# Mutating a minibinder against a rubber tree polyubiquitin-like protein

The starting design is a 72-residue helical minibinder that lays its first and third helices across the strands of a polyubiquitin-like protein from Hevea brasiliensis.

Target sequence, possibly one domain of the protein: MESVEVMLSVTRTKDKLTIDFFMPSSATILHVKEKIEKILKYKVESQALFCNGKTLEDDHSLEFYKFGNFARLDLDELPPQKKFCILVKSPNKETLMKVKATTTVSYLKDKIEKKWGVYKDRLILAHNHEAMDNNLPLSRYNVHTHPVIEVVIQDEPR

Starting design: MSAWEEFYNEMLDLIEEIEEEGDPKEFLERIRKKYKELKEEAPDDELSEEKEIIELFIKALSRIVKREEENR

This is the structural model for those sequences.
Amino acid sequence: MESVEVMLSVTRTKDKLTIDFFMPSSATILHVKEKIEKILKYKVESQALFCNGKTLEDDHSLEFYKFGNFARLDLDELPPQKKFCILVKSPNKETLMKVKATTTVSYLKDKIEKKWGVYKDRLILAHNHEAMDNNLPLSRYNVHTHPVIEVVIQDEPR
Amino acid sequence: MSAWEEFYNEMLDLIEEIEEEGDPKEFLERIRKKYKELKEEAPDDELSEEKEIIELFIKALSRIVKREEENR
């Protein structure tokens, strides 16, 4: 099975820093991310790669995407993917939970509902006294730096 | 990786055990023992973010255990 070299021109979208390097066409996107980590010291799990707006998947090879001899890729930063521990606290209940930065507030409410037996729509979550939006991930509130989420349990569901 | 960071990672693994079927009192005792050992070994590294987070969780676990004992 023959492999050709593909020249990758990777541009980081936030500041347009561009790096160029070669990879065999049999290399996977994961291998490309590992190369980027060595060059930019940018952890693999924090990388998202795109070509023409399409997300590139770690498991697929460069030949799967049919790049030929050259591809221009965009690199974007992802929120941290590592799990961390949080304290979920109400006046009369507390529990420790393992979450990811990408966990949404809505999903966290699902976990609290299951653990505490309280209906999800009775829960208001806050971090540092800021009410949290169901559709946003925990990373938008920097929960990892102060891993306490305050829970108010309403008497009437919405 | 610092000793406090390694301890934090160990704590993460143990928390999965608690989420499933664990006893919070047994978990608290294990974490306190390790915390005491590390504190004696590295007295001047008190500014670690991981140490502060671990201390917060030890206090929280202590409250959780106390409440369970009061509800018997």

Binder residues Leu12, Ile15, Leu56, Phe57, Ala60 and Leu61 cover a largely nonpolar target patch around Cys85, Leu87 and Leu96. At its edges, Asp13 and Glu16 form salt bridges with target Lys98, and Arg63 and Arg67 with target Glu94. Throughout, residues numbered above 72 are the target's, and the others are the binder's.

All structures and binding effects here are computed predictions, not experimental measurements. Each variant is made from and compared with the best design so far, called the reference.

1. What does Ala60Gly do in helix 3? It is predicted to be deleterious. The alanine methyl rests against target Leu87, whereas glycine only grazes Leu87 and Glu94. Losing that methyl probably loosens the fit, and glycine also tends to destabilize helices.

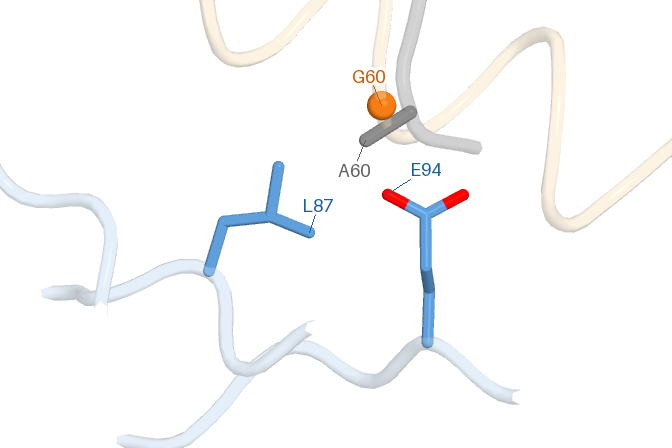
Ala60Gly near target Leu87 and Glu94, with the old side chain gray, the new one orange and target residues blue. Each close-up shows one of several predicted models, with close polar atoms joined by dashes; the description keeps to bonds found in a majority of the models.

2. How do Phe57Trp and Arg63Gly fare together in helix 3? The variant scores far below the reference, and its pose is uncertain. Phe57 normally sits among target Cys85, Ile86, Leu87, Leu96 and Pro147, while Arg63 pairs with Glu94. Tryptophan may overfill that site and glycine cannot form the salt bridge, but the two effects cannot be separated.

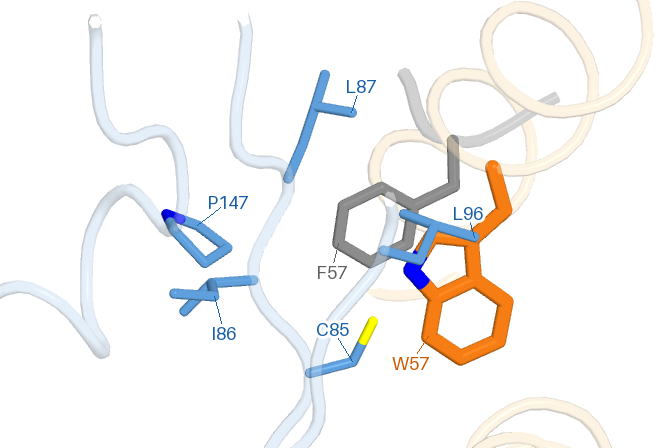
Phe57Trp with target Cys85, Ile86, Leu87, Leu96 and Pro147.

3. What about Phe57His with Leu61Phe, a helical turn apart? The predicted effect is strongly negative, with no reliable placement on the target. Histidine brings polarity to the greasy site of Phe57, and phenylalanine adds bulk where Leu61 meets target Leu96. Either could spoil the fit.

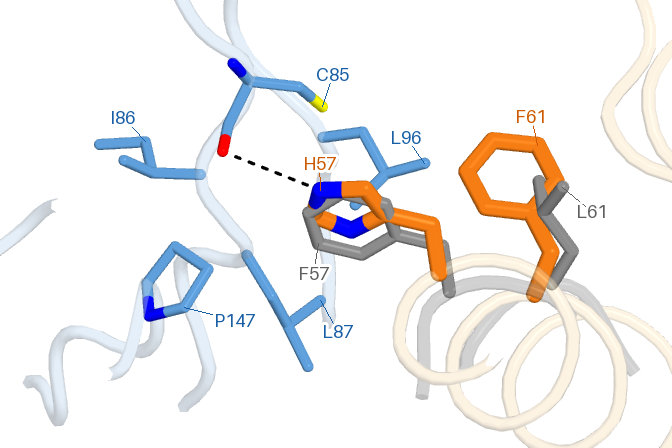
Phe57His and Leu61Phe with target Cys85, Ile86, Leu87, Leu96 and Pro147.

4. What follows from Leu12Trp in helix 1? The variant is predicted to bind far worse. Leucine lies against target Phe84 and Cys85, but with tryptophan no dependable pose emerges. The large, rigid ring probably lacks room beside this strand.

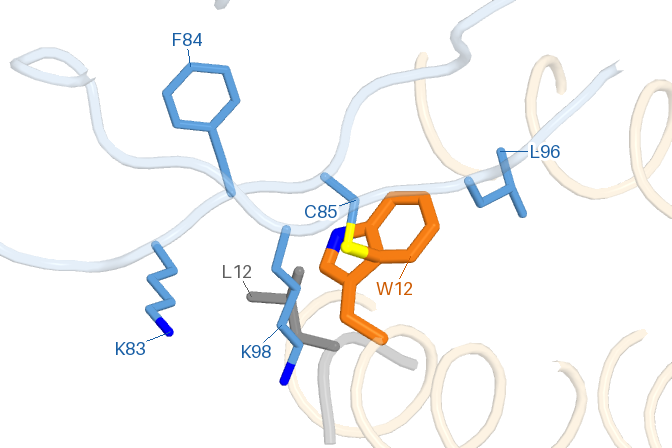
Leu12Trp beside target Lys83, Phe84, Cys85, Leu96 and Lys98.

5. How does helix 1 respond to Leu12Glu plus Glu16Asp? The pair is expected to reduce affinity. Glu12 still meets target Phe84 and makes a backbone hydrogen bond with Lys98, but gives up Cys85. The shorter Asp16 keeps the salt bridge to Lys98 and loses the one to Lys83. Tyr8's hydrogen bond to the Cys85 backbone also disappears, suggesting a looser hold on this strand.

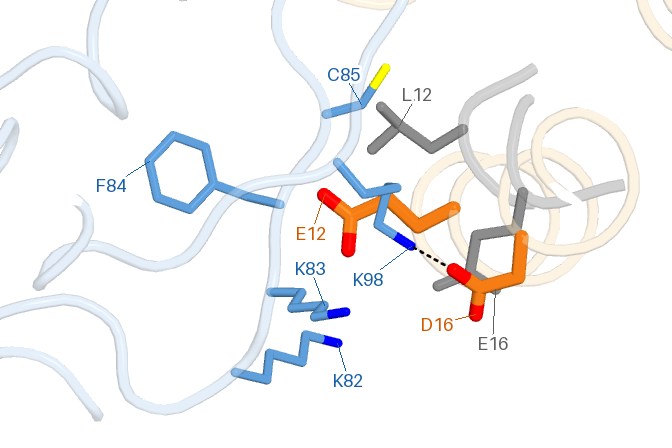
Leu12Glu and Glu16Asp with target Lys82, Lys83, Phe84, Cys85 and Lys98.

6. What is the effect of Ile18Tyr, late in helix 1? It is predicted to be beneficial, and the variant becomes the reference. Isoleucine only brushes target Lys115, and tyrosine only brushes Leu96. Nearby, Glu19 gains contact with Met97, while Asp13 loses its salt bridge to Lys98. These small shifts do not clearly explain the gain.

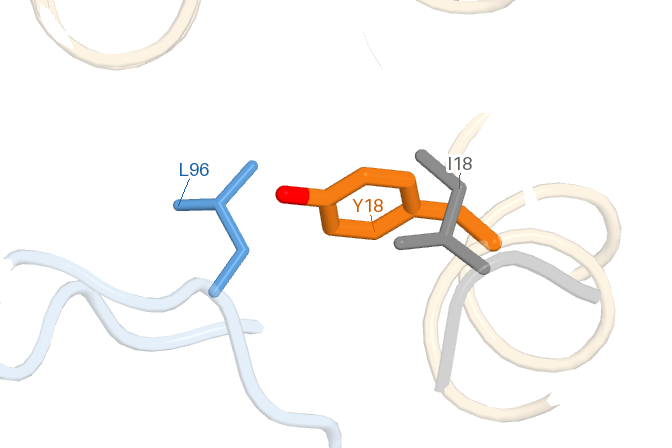
Ile18Tyr near target Leu96.

7. Where does combining Tyr8Met in helix 1 with Ile64Tyr in helix 3 lead? It scores far below the reference and has no trustworthy pose. Methionine lacks the hydroxyl with which Tyr8 can bond to the backbone of target Cys85. Tyrosine may also be too large where Ile64 lies against Glu94.

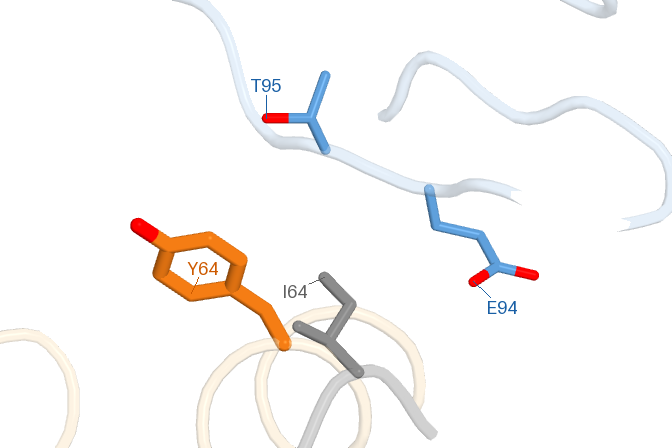
Ile64Tyr beside target Glu94 and Thr95.

8. What happens with Leu56Arg and Ile64Leu, both in helix 3? The predicted effect is strongly negative, and the binder shifts on the target. Position 56 trades target Val148 for Thr145, and position 64 trades Glu94 for Leu87 and Val148. Tyr8 and Leu12 both lose their hold on Cys85. A charge on the nonpolar face may drive the move, though neither mutation is tested alone.

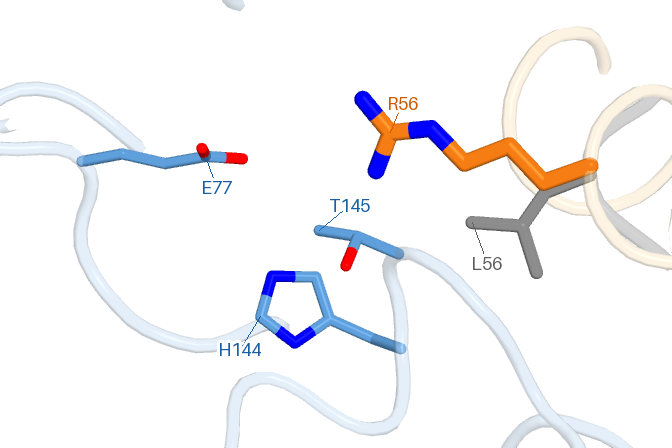
Leu56Arg near target Glu77, His144 and Thr145, with the old binder laid onto the new pose.

9. How do Ile15Val in helix 1 and Leu61Met in helix 3 compare? Together they are expected to enhance affinity, and both are carried forward. Ile15 meets target Cys85 and Lys98, whereas Val15 meets Cys85, Leu96 and Met97. Met61 keeps the contact with Leu96, which Phe27 of helix 2 now also reaches. The smaller valine and flexible methionine may let the helices settle around that leucine.

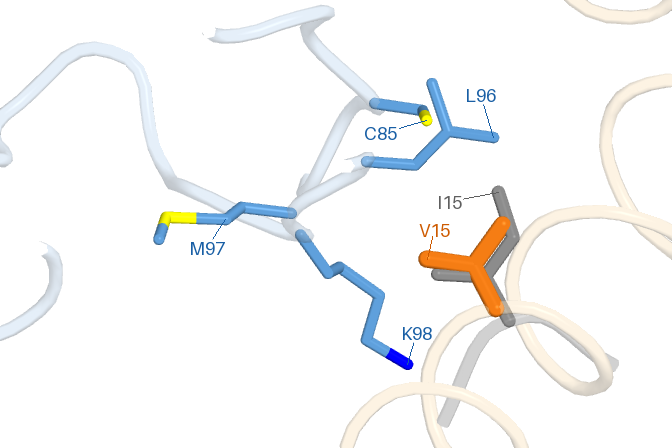
Ile15Val with target Cys85, Leu96, Met97 and Lys98.

10. What comes of Tyr18Gln in helix 1 with Arg67Gln in helix 3? The variant is predicted to bind far worse. Tyr18's light contact with target Thr95 and Leu96 vanishes. Arg67 lies along Glu94 and forms a salt bridge with it, whereas neutral Gln67 merely skims Asn92. The lost charge pair is a plausible cause, but the tyrosine may matter too.

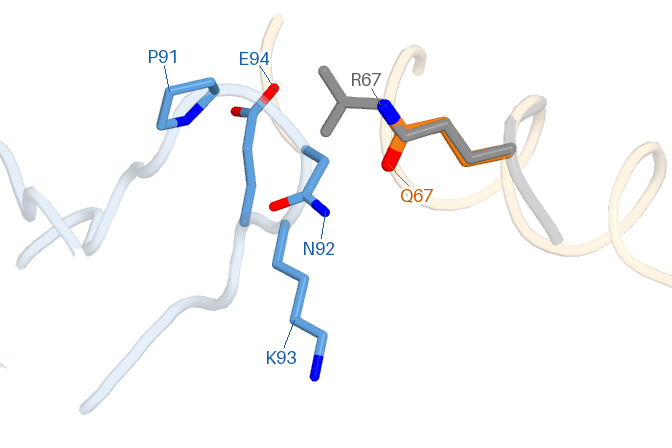
Arg67Gln near target Pro91, Asn92, Lys93 and Glu94.

11. What do Glu21Gly in a loop and Leu56Phe in helix 3 bring? The predicted effect is positive, making this the new reference. Position 21 stays clear of the target. Phe56 retains Val148 and exchanges Pro147 for Leu87, a nonpolar setting that should suit its ring. Tyr18 now hydrogen bonds to Thr95 and rests on Leu96. Either mutation could contribute.

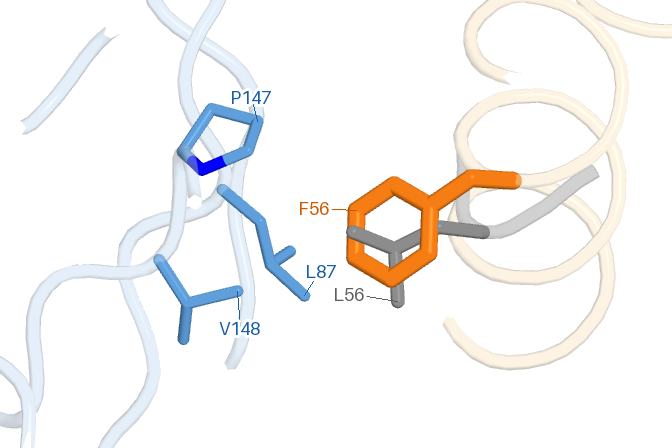
Leu56Phe with target Leu87, Pro147 and Val148.

12. What does Glu19Lys do at the end of helix 1? It is predicted to be strongly deleterious. Glutamate contacts target Met97, hydrogen bonds to the Lys98 backbone and forms a salt bridge with Lys111. Lysine loses all this and puts a like charge beside Lys111. Val15 also leaves Cys85, Met97 and Lys98, suggesting that repulsion lifts this end of the helix.

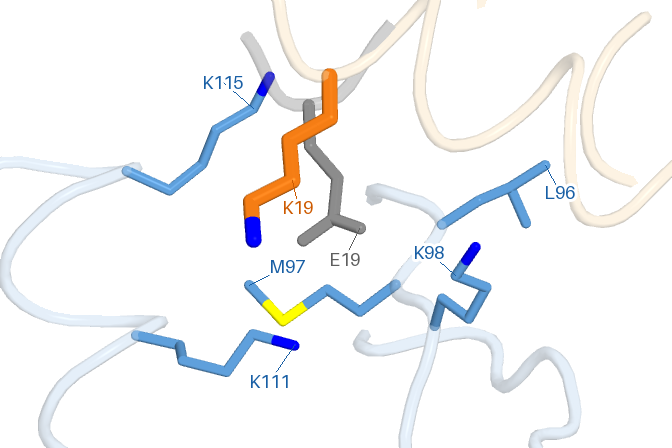
Glu19Lys near target Leu96, Met97, Lys98, Lys111 and Lys115.

13. Do Met11Leu in helix 1 and Pro43Gly in a loop matter? The pair is predicted to be neutral, and the reference stays. Met11 only grazes target Cys85, and leucine makes no lasting contact. Position 43 is off the interface with either residue, so little is at stake.

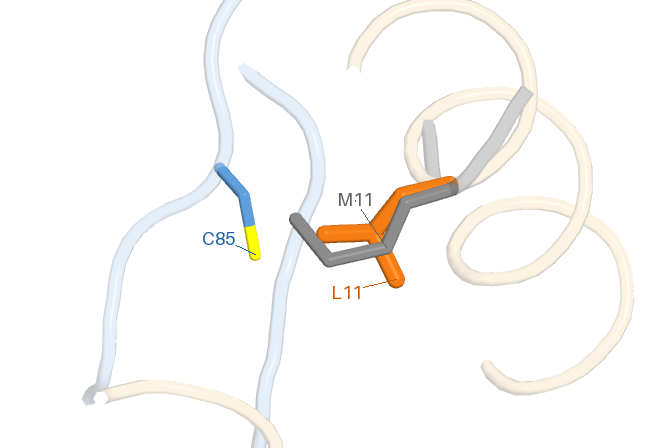
Met11Leu near target Cys85.

14. And Met11Leu with the loop mutation Glu46Thr? This variant scores about level with the reference and is not kept. The faint contact with target Cys85 goes again, and position 46 engages nothing on the target before or after. Phe57 loses Leu87, at no evident cost.

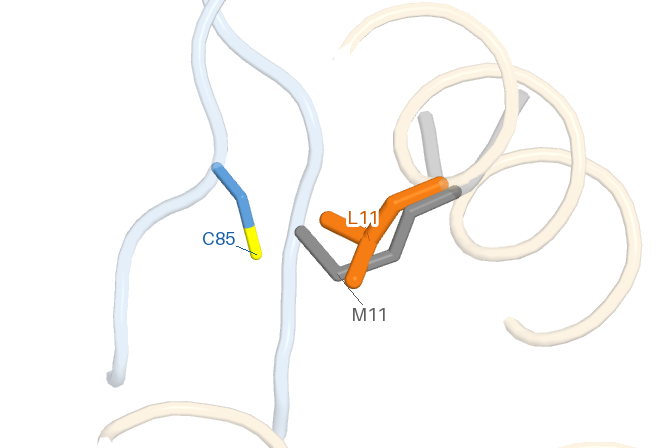
Met11Leu beside target Cys85.

15. What happens when helix 1 takes Asp13Thr and Glu16Asp? No real change in affinity is expected, and the reference stands. Asp13 has only slight contact with target Lys98 to lose, while Asp16 preserves both the packing and the salt bridge with that lysine. This hints that Leu12Glu was the costlier mutation in variant 5, although the background differs.

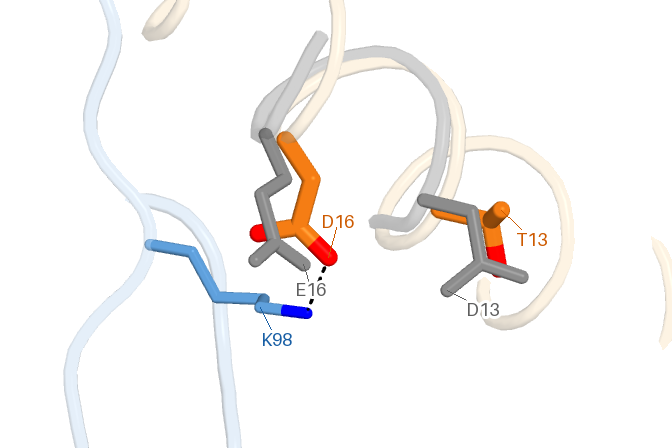
Glu16Asp and Asp13Thr near target Lys98.

16. How does Phe57Thr fare alone in helix 3? It is expected to reduce affinity sharply. Threonine keeps target Leu96 but no longer reaches Cys85, Ile86, Leu87 or Pro147. This small, partly polar side chain probably leaves the center of the interface unfilled.

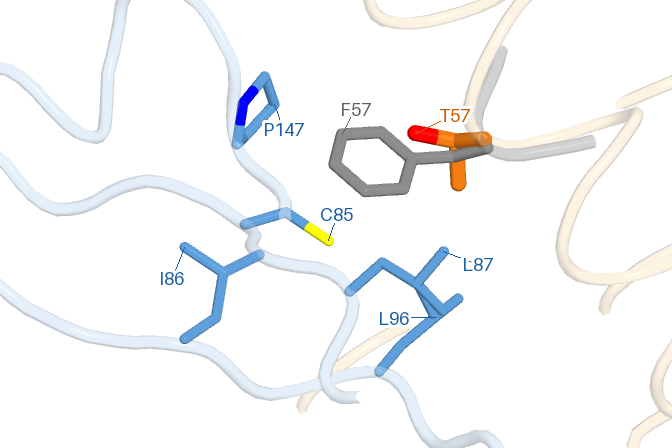
Phe57Thr with target Cys85, Ile86, Leu87, Leu96 and Pro147.

17. What results from Glu5Arg and Tyr18Glu, at opposite ends of helix 1? The variant is predicted to bind worse. Position 5, previously out of contact, now places a positive charge near target Lys82. Glu18 gives up tyrosine's hydrogen bond to Thr95 and its contact with Leu96. New salt bridges, from Glu18 to Lys115 and Asp13 to Lys98, apparently fail to compensate.

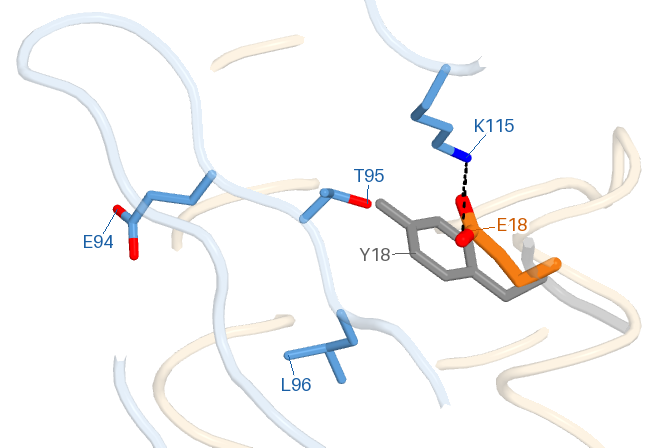
Tyr18Glu near target Glu94, Thr95, Leu96 and Lys115.

18. What do Lys36Arg in helix 2 and Glu49Val in helix 3 change? Their predicted effect is negligible, and neither is retained. Both positions lack steady contact with the target before and after mutation, which fits the result.

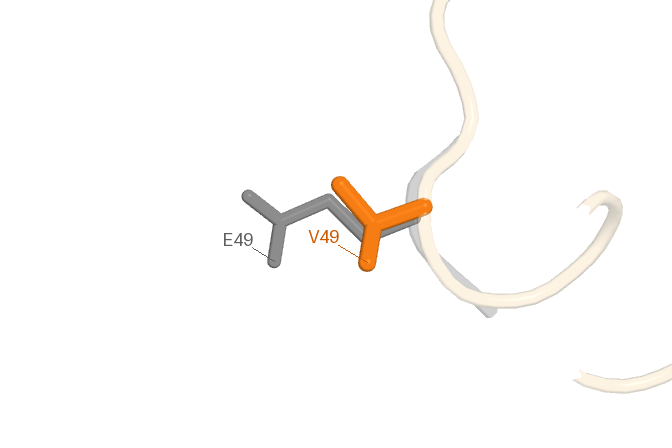
Glu49Val, with no target residue close enough to be drawn.

The best design overall is variant 11, carrying Ile15Val, Ile18Tyr, Glu21Gly, Leu56Phe and Leu61Met. It scores far above the starting design, and its interface is predicted with confidence.

Final design: MSAWEEFYNEMLDLVEEYEEGGDPKEFLERIRKKYKELKEEAPDDELSEEKEIIEFFIKAMSRIVKREEENR

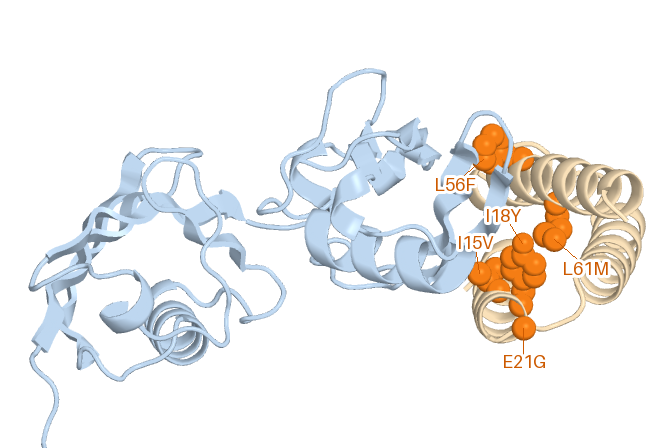
The final complex, with the target pale blue, the binder pale orange and side chains that differ from the start as orange spheres.

Against this target, the predictions favor a closely fitted nonpolar center. Phe57 fills the site among target Cys85, Ile86, Leu87, Leu96 and Pro147, supported by Phe56 and Ala60 over Leu87 and Met61 on Leu96. Helix 1 contributes medium-sized aliphatic residues, Leu12 and Val15, flanked by Tyr8 and Tyr18, which hydrogen bond to the Cys85 backbone and to Thr95.

At the edges they favor complementary charge: an acid of either length at position 16 for target Lys98, Glu19 for Lys111, and Arg63 and Arg67 for Glu94. The evidence for the arginines comes only from paired mutations.

The clearest things to avoid are tryptophan at 12, lysine at 19, threonine at 57 and glycine at 60. Paired mutations also caution against charge at 12 or 56, other rings at 57 and replacing either tyrosine. Binder positions 11, 13, 36, 43, 46 and 49 appear tolerant of the changes tried.